# Antibody mutations against a MoaD/ThiS family protein

The target is a MoaD/ThiS family protein from unclassified Methanosarcinaceae.

Target sequence: MKITILAYGRLREYFPEKTETAFSENTDLKEILRQFSLENDDGGSLLFDCSGHLRRNIIVQVNKKRIVCDSAASFFPKDGDEIILYPPVSGG

Starting antibody Fv, numbered sequentially along each chain: VH: QVQLVQSGAEVKKPGSSVKVSCRASGGTFSETTISWVRQAPGQGLEWMGGIILIIGLIHYAQKFQGRVTITADASTSTAYMELSSLRSEDTAVYYCARDEYKYPSDSDPYLSLIVYWGQGTLVTVSS VL: AIRMTQSPSSVSASVGDRVTITCRASQSIDSLLAWYQQKPGKAPKLLIYSASRLQSGVPSRFSGSGSGTDFTLTISSLQPEDFATYYCQQFLEIEYTFGPGTKVDIK

All structures and binding outcomes here are computed predictions, not measurements.

## Heavy-chain Y110T

Would heavy-chain Y110T be worth keeping for binding purposes? Not especially; predicted binding barely changes, so the starting design remains the baseline.

In CDR-H3, Y110 rests against target N57 and P88. Threonine gives up those contacts but gains a backbone-to-backbone hydrogen bond with target R56, which may offset the loss.

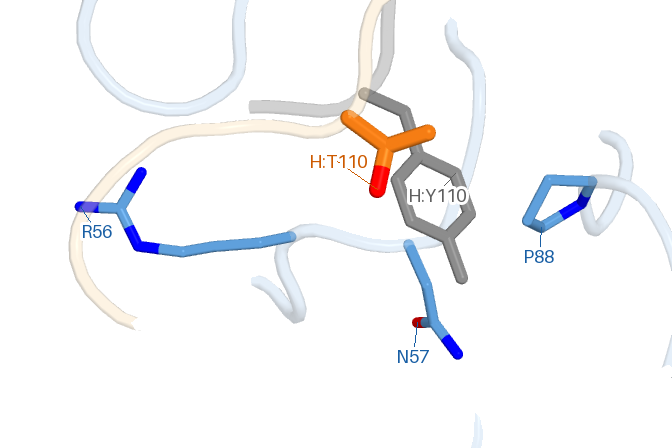
Heavy-chain Y110T near target R56, N57 and P88, with the old side chain gray, the new one orange and target residues blue. Only one of the repeated predictions is pictured each time, with dashes for its possible hydrogen bonds; a bond that most other predictions lack is treated as absent in the text.

## Heavy-chain D99E

Is the heavy-chain D99E variant predicted to be the better binder? Yes, it is predicted better and becomes the baseline.

D99 in CDR-H3 has no stable contact with the target. Glutamate, one carbon longer, just reaches target R66. Bringing a negative charge nearer that arginine probably helps, though the contact is marginal.

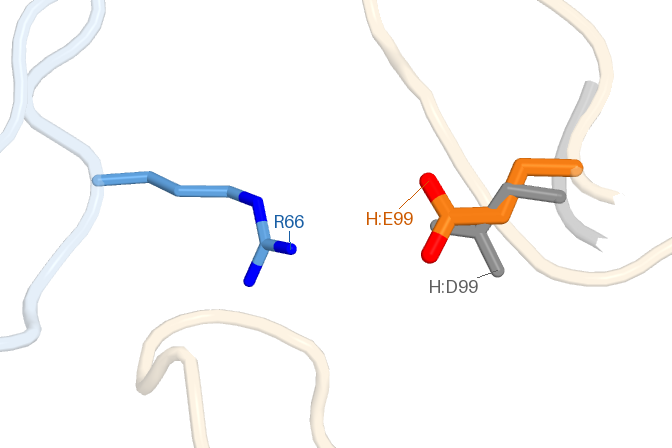
Heavy-chain D99E with target R66.

## Light-chain D30Y

Would ordering light-chain D30Y give me a better binder than I have now? No, the prediction is an equivalent binder, and the baseline stands.

Neither aspartate nor tyrosine at this CDR-L1 position keeps hold of the target in these models, which fits the unchanged outcome.

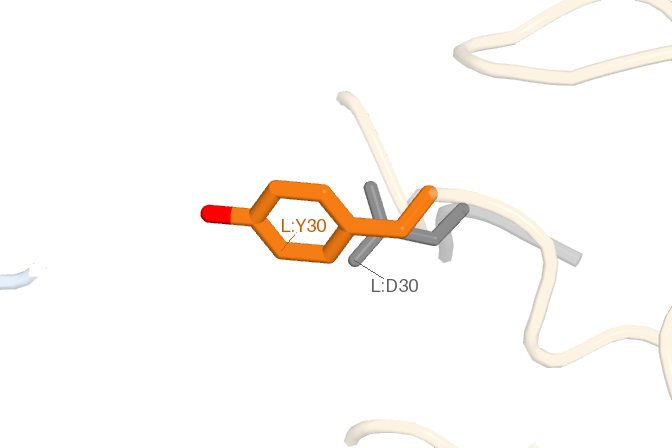
Light-chain D30Y, with no target residue close enough to draw.

## Heavy-chain L57K and Y101W, light-chain I94F

Is the variant with heavy-chain L57K and Y101W and light-chain I94F predicted to bind better, worse or the same? Far better, and all three mutations join the baseline.

In CDR-H2, L57 only grazes target Y8 and I84, whereas lysine forms a salt bridge with target E82 and lies against I84. In CDR-H3, Y101 contacts target P88 and V89; the larger tryptophan reaches target I59 and makes a backbone hydrogen bond with V89. In CDR-L3, F94 keeps isoleucine's packing and backbone bond with target K64 but loses target Q61 and R66.

Elsewhere, heavy-chain I54 and I55 gain target P87 and I84 respectively, while light-chain F91 and E93 lose hydrogen bonds to R66. The charge pair and larger ring are plausible contributors, but neither is tested alone.

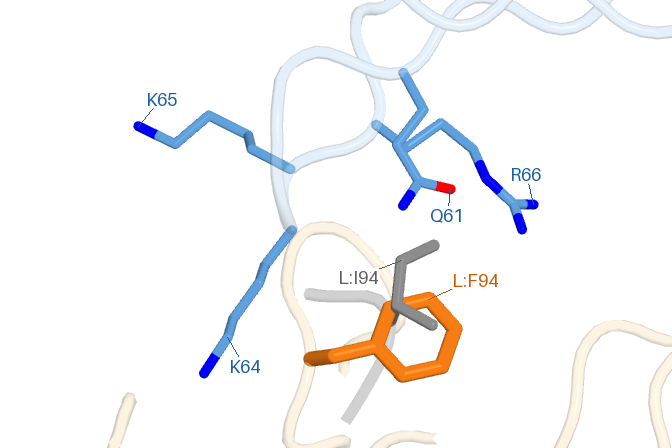
Light-chain I94F with target Q61, K64, K65 and R66.

## Heavy-chain I55M

How does heavy-chain I55M fare against the baseline? It fares far worse in predicted binding and is dropped.

Both side chains at this CDR-H2 position touch target Y8, I84 and Y86, so the contacts do not explain the decline. Flexible, unbranched methionine may fit this hydrophobic patch less snugly.

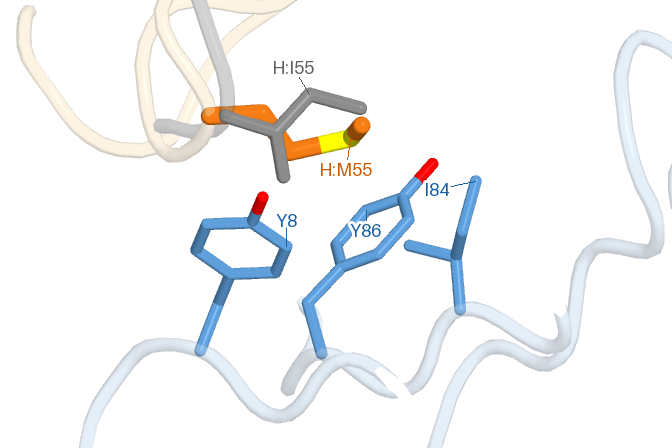
Heavy-chain I55M with target Y8, I84 and Y86.

## Heavy-chain I52W

A colleague wonders whether heavy-chain I52W binds more strongly or more poorly than the baseline. What do the predictions say? Much more poorly, so I52 stays.

In CDR-H2, I52 sits against target Y86. Tryptophan keeps that contact and adds target Q61, but heavy-chain I54 loses target P87. The bulky ring may push the neighbouring loop out of place.

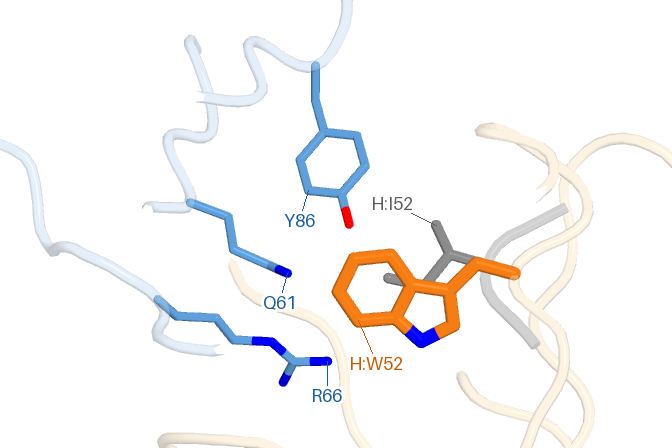
Heavy-chain I52W with target Q61, R66 and Y86.

## Heavy-chain I55L

If heavy-chain I55L were adopted, would it be worth keeping? Not especially; modelled binding barely changes, and I55 stays.

Leucine covers the same target Y8, I84 and Y86. Together with the methionine result, this suggests that the patch prefers a compact, branched hydrophobic side chain.

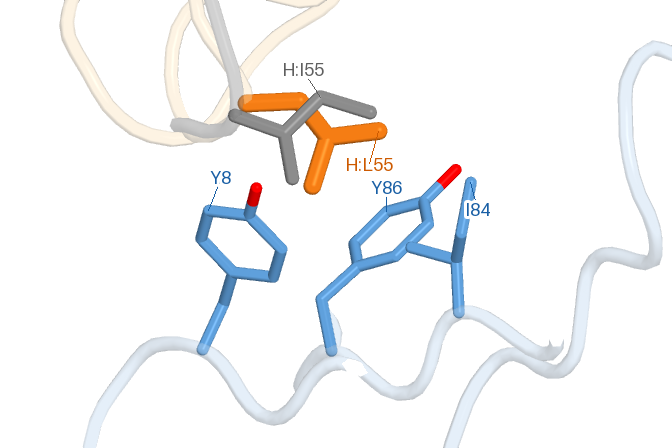
Heavy-chain I55L with target Y8, I84 and Y86.

## Light-chain L92T

Is the light-chain L92T variant predicted to be the better binder? Yes, it is predicted better and is carried forward.

In CDR-L3, threonine keeps leucine's backbone bond with target R66 but loses its contact with target K65, while heavy-chain E31 gains target S90. A smaller, polar residue may suit these charged surroundings, though the local contacts do not explain the gain.

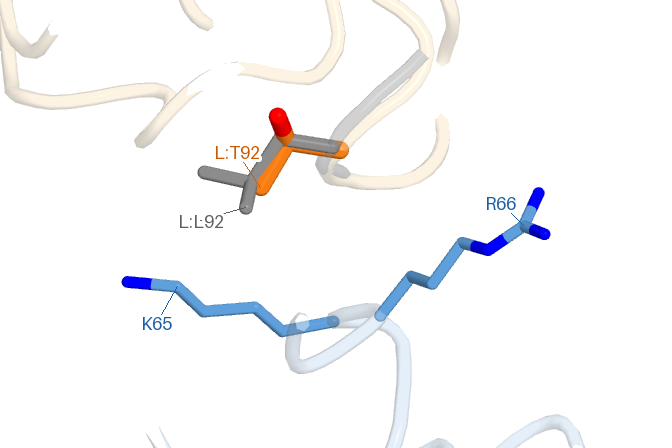
Light-chain L92T with target K65 and R66.

## Light-chain T92H

Would ordering light-chain T92H give me a better binder? No, an equivalent one is expected, so T92 remains.

Histidine preserves the backbone bond with target R66 and adds a side-chain hydrogen bond to that residue's backbone. The extra bond may merely repay the cost of taking polar groups out of water.

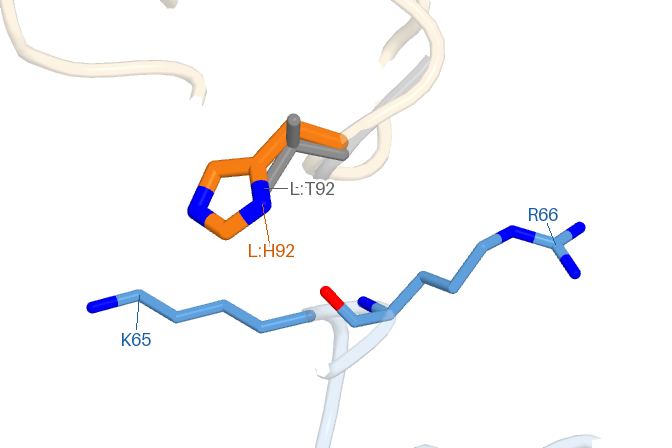
Light-chain T92H with target K65 and R66.

## Light-chain D30Y

On the current baseline, is light-chain D30Y predicted to bind better, worse or the same? Better, and it joins the baseline.

D30 now touches target V68 and hydrogen-bonds to target S71. Tyrosine trades that bond for broader packing across target K65, V68 and S71. Heavy-chain Y103 gains target V89 and heavy-chain P104 gains target R56 and N57, although target R66 loses a salt bridge with heavy-chain E99 and contact with light-chain L32.

The same mutation was neutral earlier; the intervening changes appear to have brought this position within reach.

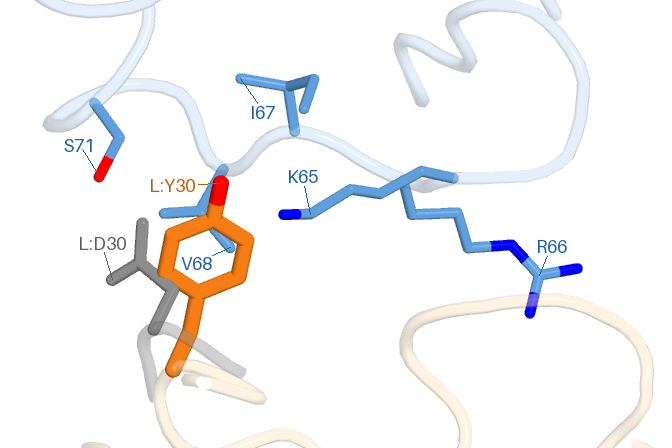
Light-chain D30Y with target K65, R66, I67, V68 and S71.

## Heavy-chain E100L, light-chain Y30Q and F94D

How does the variant with heavy-chain E100L and light-chain Y30Q and F94D fare? Far worse in predicted binding, so none is kept.

In CDR-H3, E100 lies against target V89, while leucine only brushes V89 and G91. Q30 loses target K65 but hydrogen-bonds to target S71 and the backbone of R66 and V68. D94 keeps its hold on target K64 and exchanges packing with R66 for a hydrogen bond to target Q61.

Heavy-chain E31, I52 and I55 also lose contacts. The new polar bonds seem not to replace the lost packing, but no single mutation can be blamed.

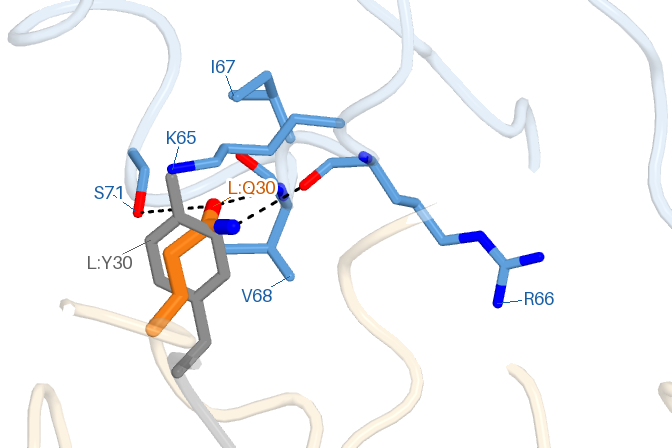
Light-chain Y30Q with target K65, R66, I67, V68 and S71.

## Heavy-chain P104M and P109E, light-chain L32V

A colleague asks whether heavy-chain P104M and P109E with light-chain L32V strengthen or weaken binding. Which is predicted? They weaken it greatly and are discarded.

In CDR-H3, methionine loses P104's contacts with target R56 and N57, while E109 meets R56 more fully than proline does. In CDR-L1, L32 skims target R66 and V68, and valine skims only V68. Heavy-chain E100 and W101 lose their links to target V89. Removing two prolines may loosen CDR-H3, but this variant cannot separate the causes.

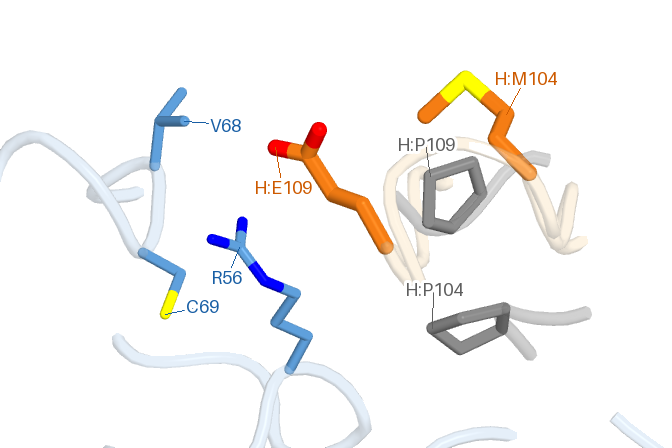
Heavy-chain P109E and P104M with target R56, V68 and C69, the old binder laid onto the new pose.

## Heavy-chain Y110F

Would heavy-chain Y110F be worth adopting? No, predicted binding declines sharply, and the baseline stands.

Y110 now leans on target R56 and hydrogen-bonds to target D70. Phenylalanine keeps R56 and adds target N57, but lacks the hydroxyl for that bond. Heavy-chain E31 also loses target S90. The hydroxyl probably helps anchor this pose; threonine was tolerated in the starting design, which had no such bond.

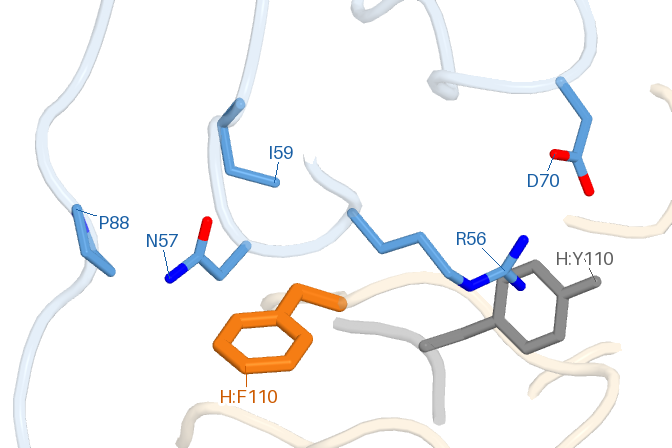
Heavy-chain Y110F with target R56, N57, I59, D70 and P88.

## Heavy-chain P104I, light-chain Y30F and L32T

Is the variant with heavy-chain P104I and light-chain Y30F and L32T predicted to be the better binder? No, it is predicted far worse and is set aside.

The antibody shifts, and all three positions lose steady contact: 104 with target R56 and N57, 30 with target K65, V68 and S71, and 32 with target R66 and V68. Lost loop rigidity or light-chain packing could be responsible.

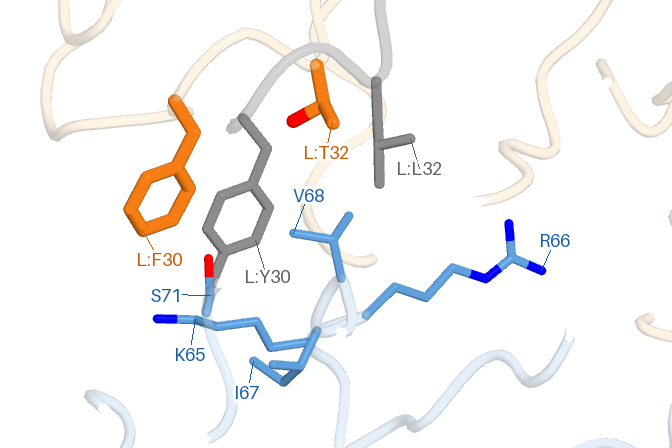
Light-chain Y30F and L32T with target K65, R66, I67, V68 and S71.

## Light-chain L32V

Would ordering light-chain L32V alone give me a better binder? No, a much worse one is expected, so L32 stays.

Valine loses only a faint contact with target R66, too little to explain the outcome. However, heavy-chain K57 and Y103 and light-chain E93 also lose contacts, suggesting that leucine supports the wider interface. Shortening it may have contributed to both combined variants that changed this position.

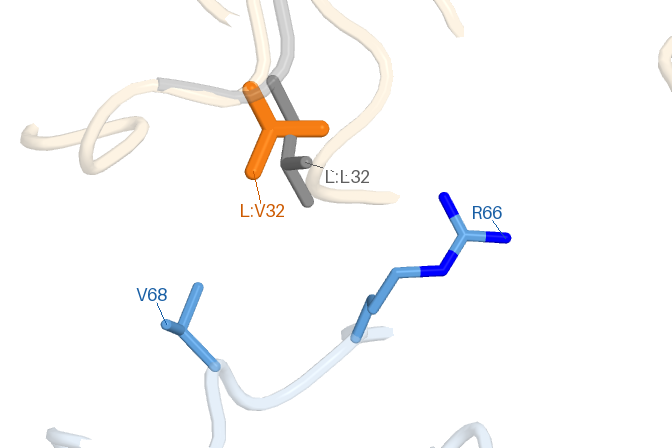
Light-chain L32V with target R66 and V68.

## Heavy-chain I52N

Is heavy-chain I52N predicted to bind better, worse or the same? Far worse, and it is rejected.

Polar asparagine scarcely reaches target Y86, the ring that isoleucine rests on. The pose moves, and heavy-chain E31 loses its hydrogen bonds to target S90. Given the tryptophan result, this site seems to need both hydrophobicity and moderate size.

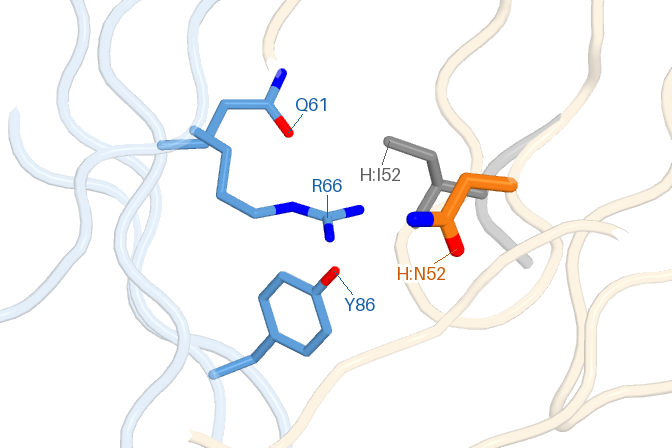
Heavy-chain I52N with target Q61, R66 and Y86.

## Heavy-chain K57D and Y103L, light-chain T92W

How does the variant with heavy-chain K57D and Y103L and light-chain T92W fare? Far worse in predicted binding, and the baseline is retained.

The complex cannot be modelled reliably, so the new contacts are unknown. In the baseline, K57 pairs with target E82, Y103 in CDR-H3 covers target N57, P88 and V89, and T92 meets target K65 and R66. Charge repulsion, a lost ring and added bulk are all possible causes.

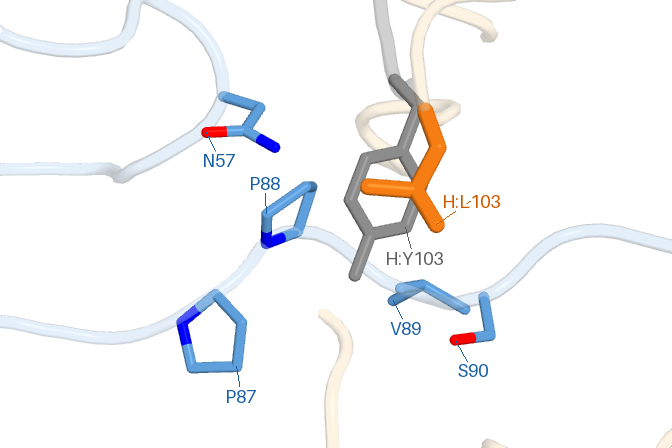
Heavy-chain Y103L with target N57, P87, P88, V89 and S90.

## What the predictions favor

The best design carries heavy-chain L57K, D99E and Y101W and light-chain D30Y, L92T and I94F. It is predicted to bind far better than the start, with a confidently modelled interface.

Final sequence: VH: QVQLVQSGAEVKKPGSSVKVSCRASGGTFSETTISWVRQAPGQGLEWMGGIILIIGKIHYAQKFQGRVTITADASTSTAYMELSSLRSEDTAVYYCAREEWKYPSDSDPYLSLIVYWGQGTLVTVSS VL: AIRMTQSPSSVSASVGDRVTITCRASQSIYSLLAWYQQKPGKAPKLLIYSASRLQSGVPSRFSGSGSGTDFTLTISSLQPEDFATYYCQQFTEFEYTFGPGTKVDIK

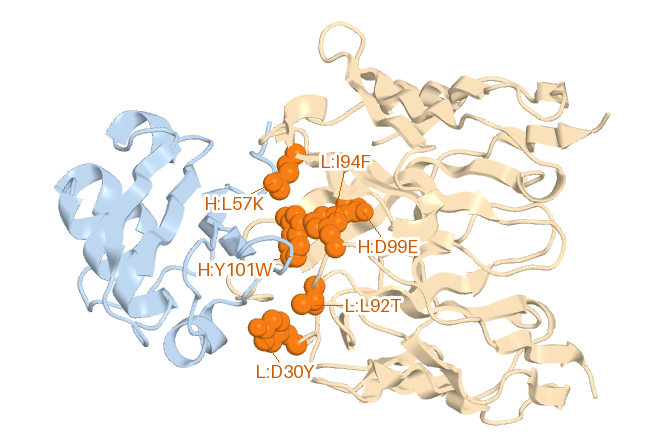
The final complex, with the target pale blue, the binder pale orange and mutated side chains as orange spheres.

Against target Y8, I84 and Y86, the predictions favor branched hydrophobic residues: isoleucine at heavy-chain 52, and isoleucine or leucine at 55. Beside them, heavy-chain K57 supplies a positive charge for target E82.

Heavy-chain W101, Y103, P104 and L111 provide rings and hydrophobic bulk across target R56, N57, I59, P88 and V89. Polar anchors come from heavy-chain Y110 to target D70 and heavy-chain E31 to target S90.

Target K64 and R66 pair with the backbone of light-chain 94 and 92, with threonine or histidine favored at 92. Light-chain Y30 suits target K65, V68 and S71 once it can reach them.

The predictions argue against tryptophan or asparagine at heavy-chain 52, methionine at heavy-chain 55, removing the heavy-chain Y110 hydroxyl in this pose, and shortening light-chain L32. Extra contacts alone do not ensure better predicted binding, and a mutation's value can change with the design around it.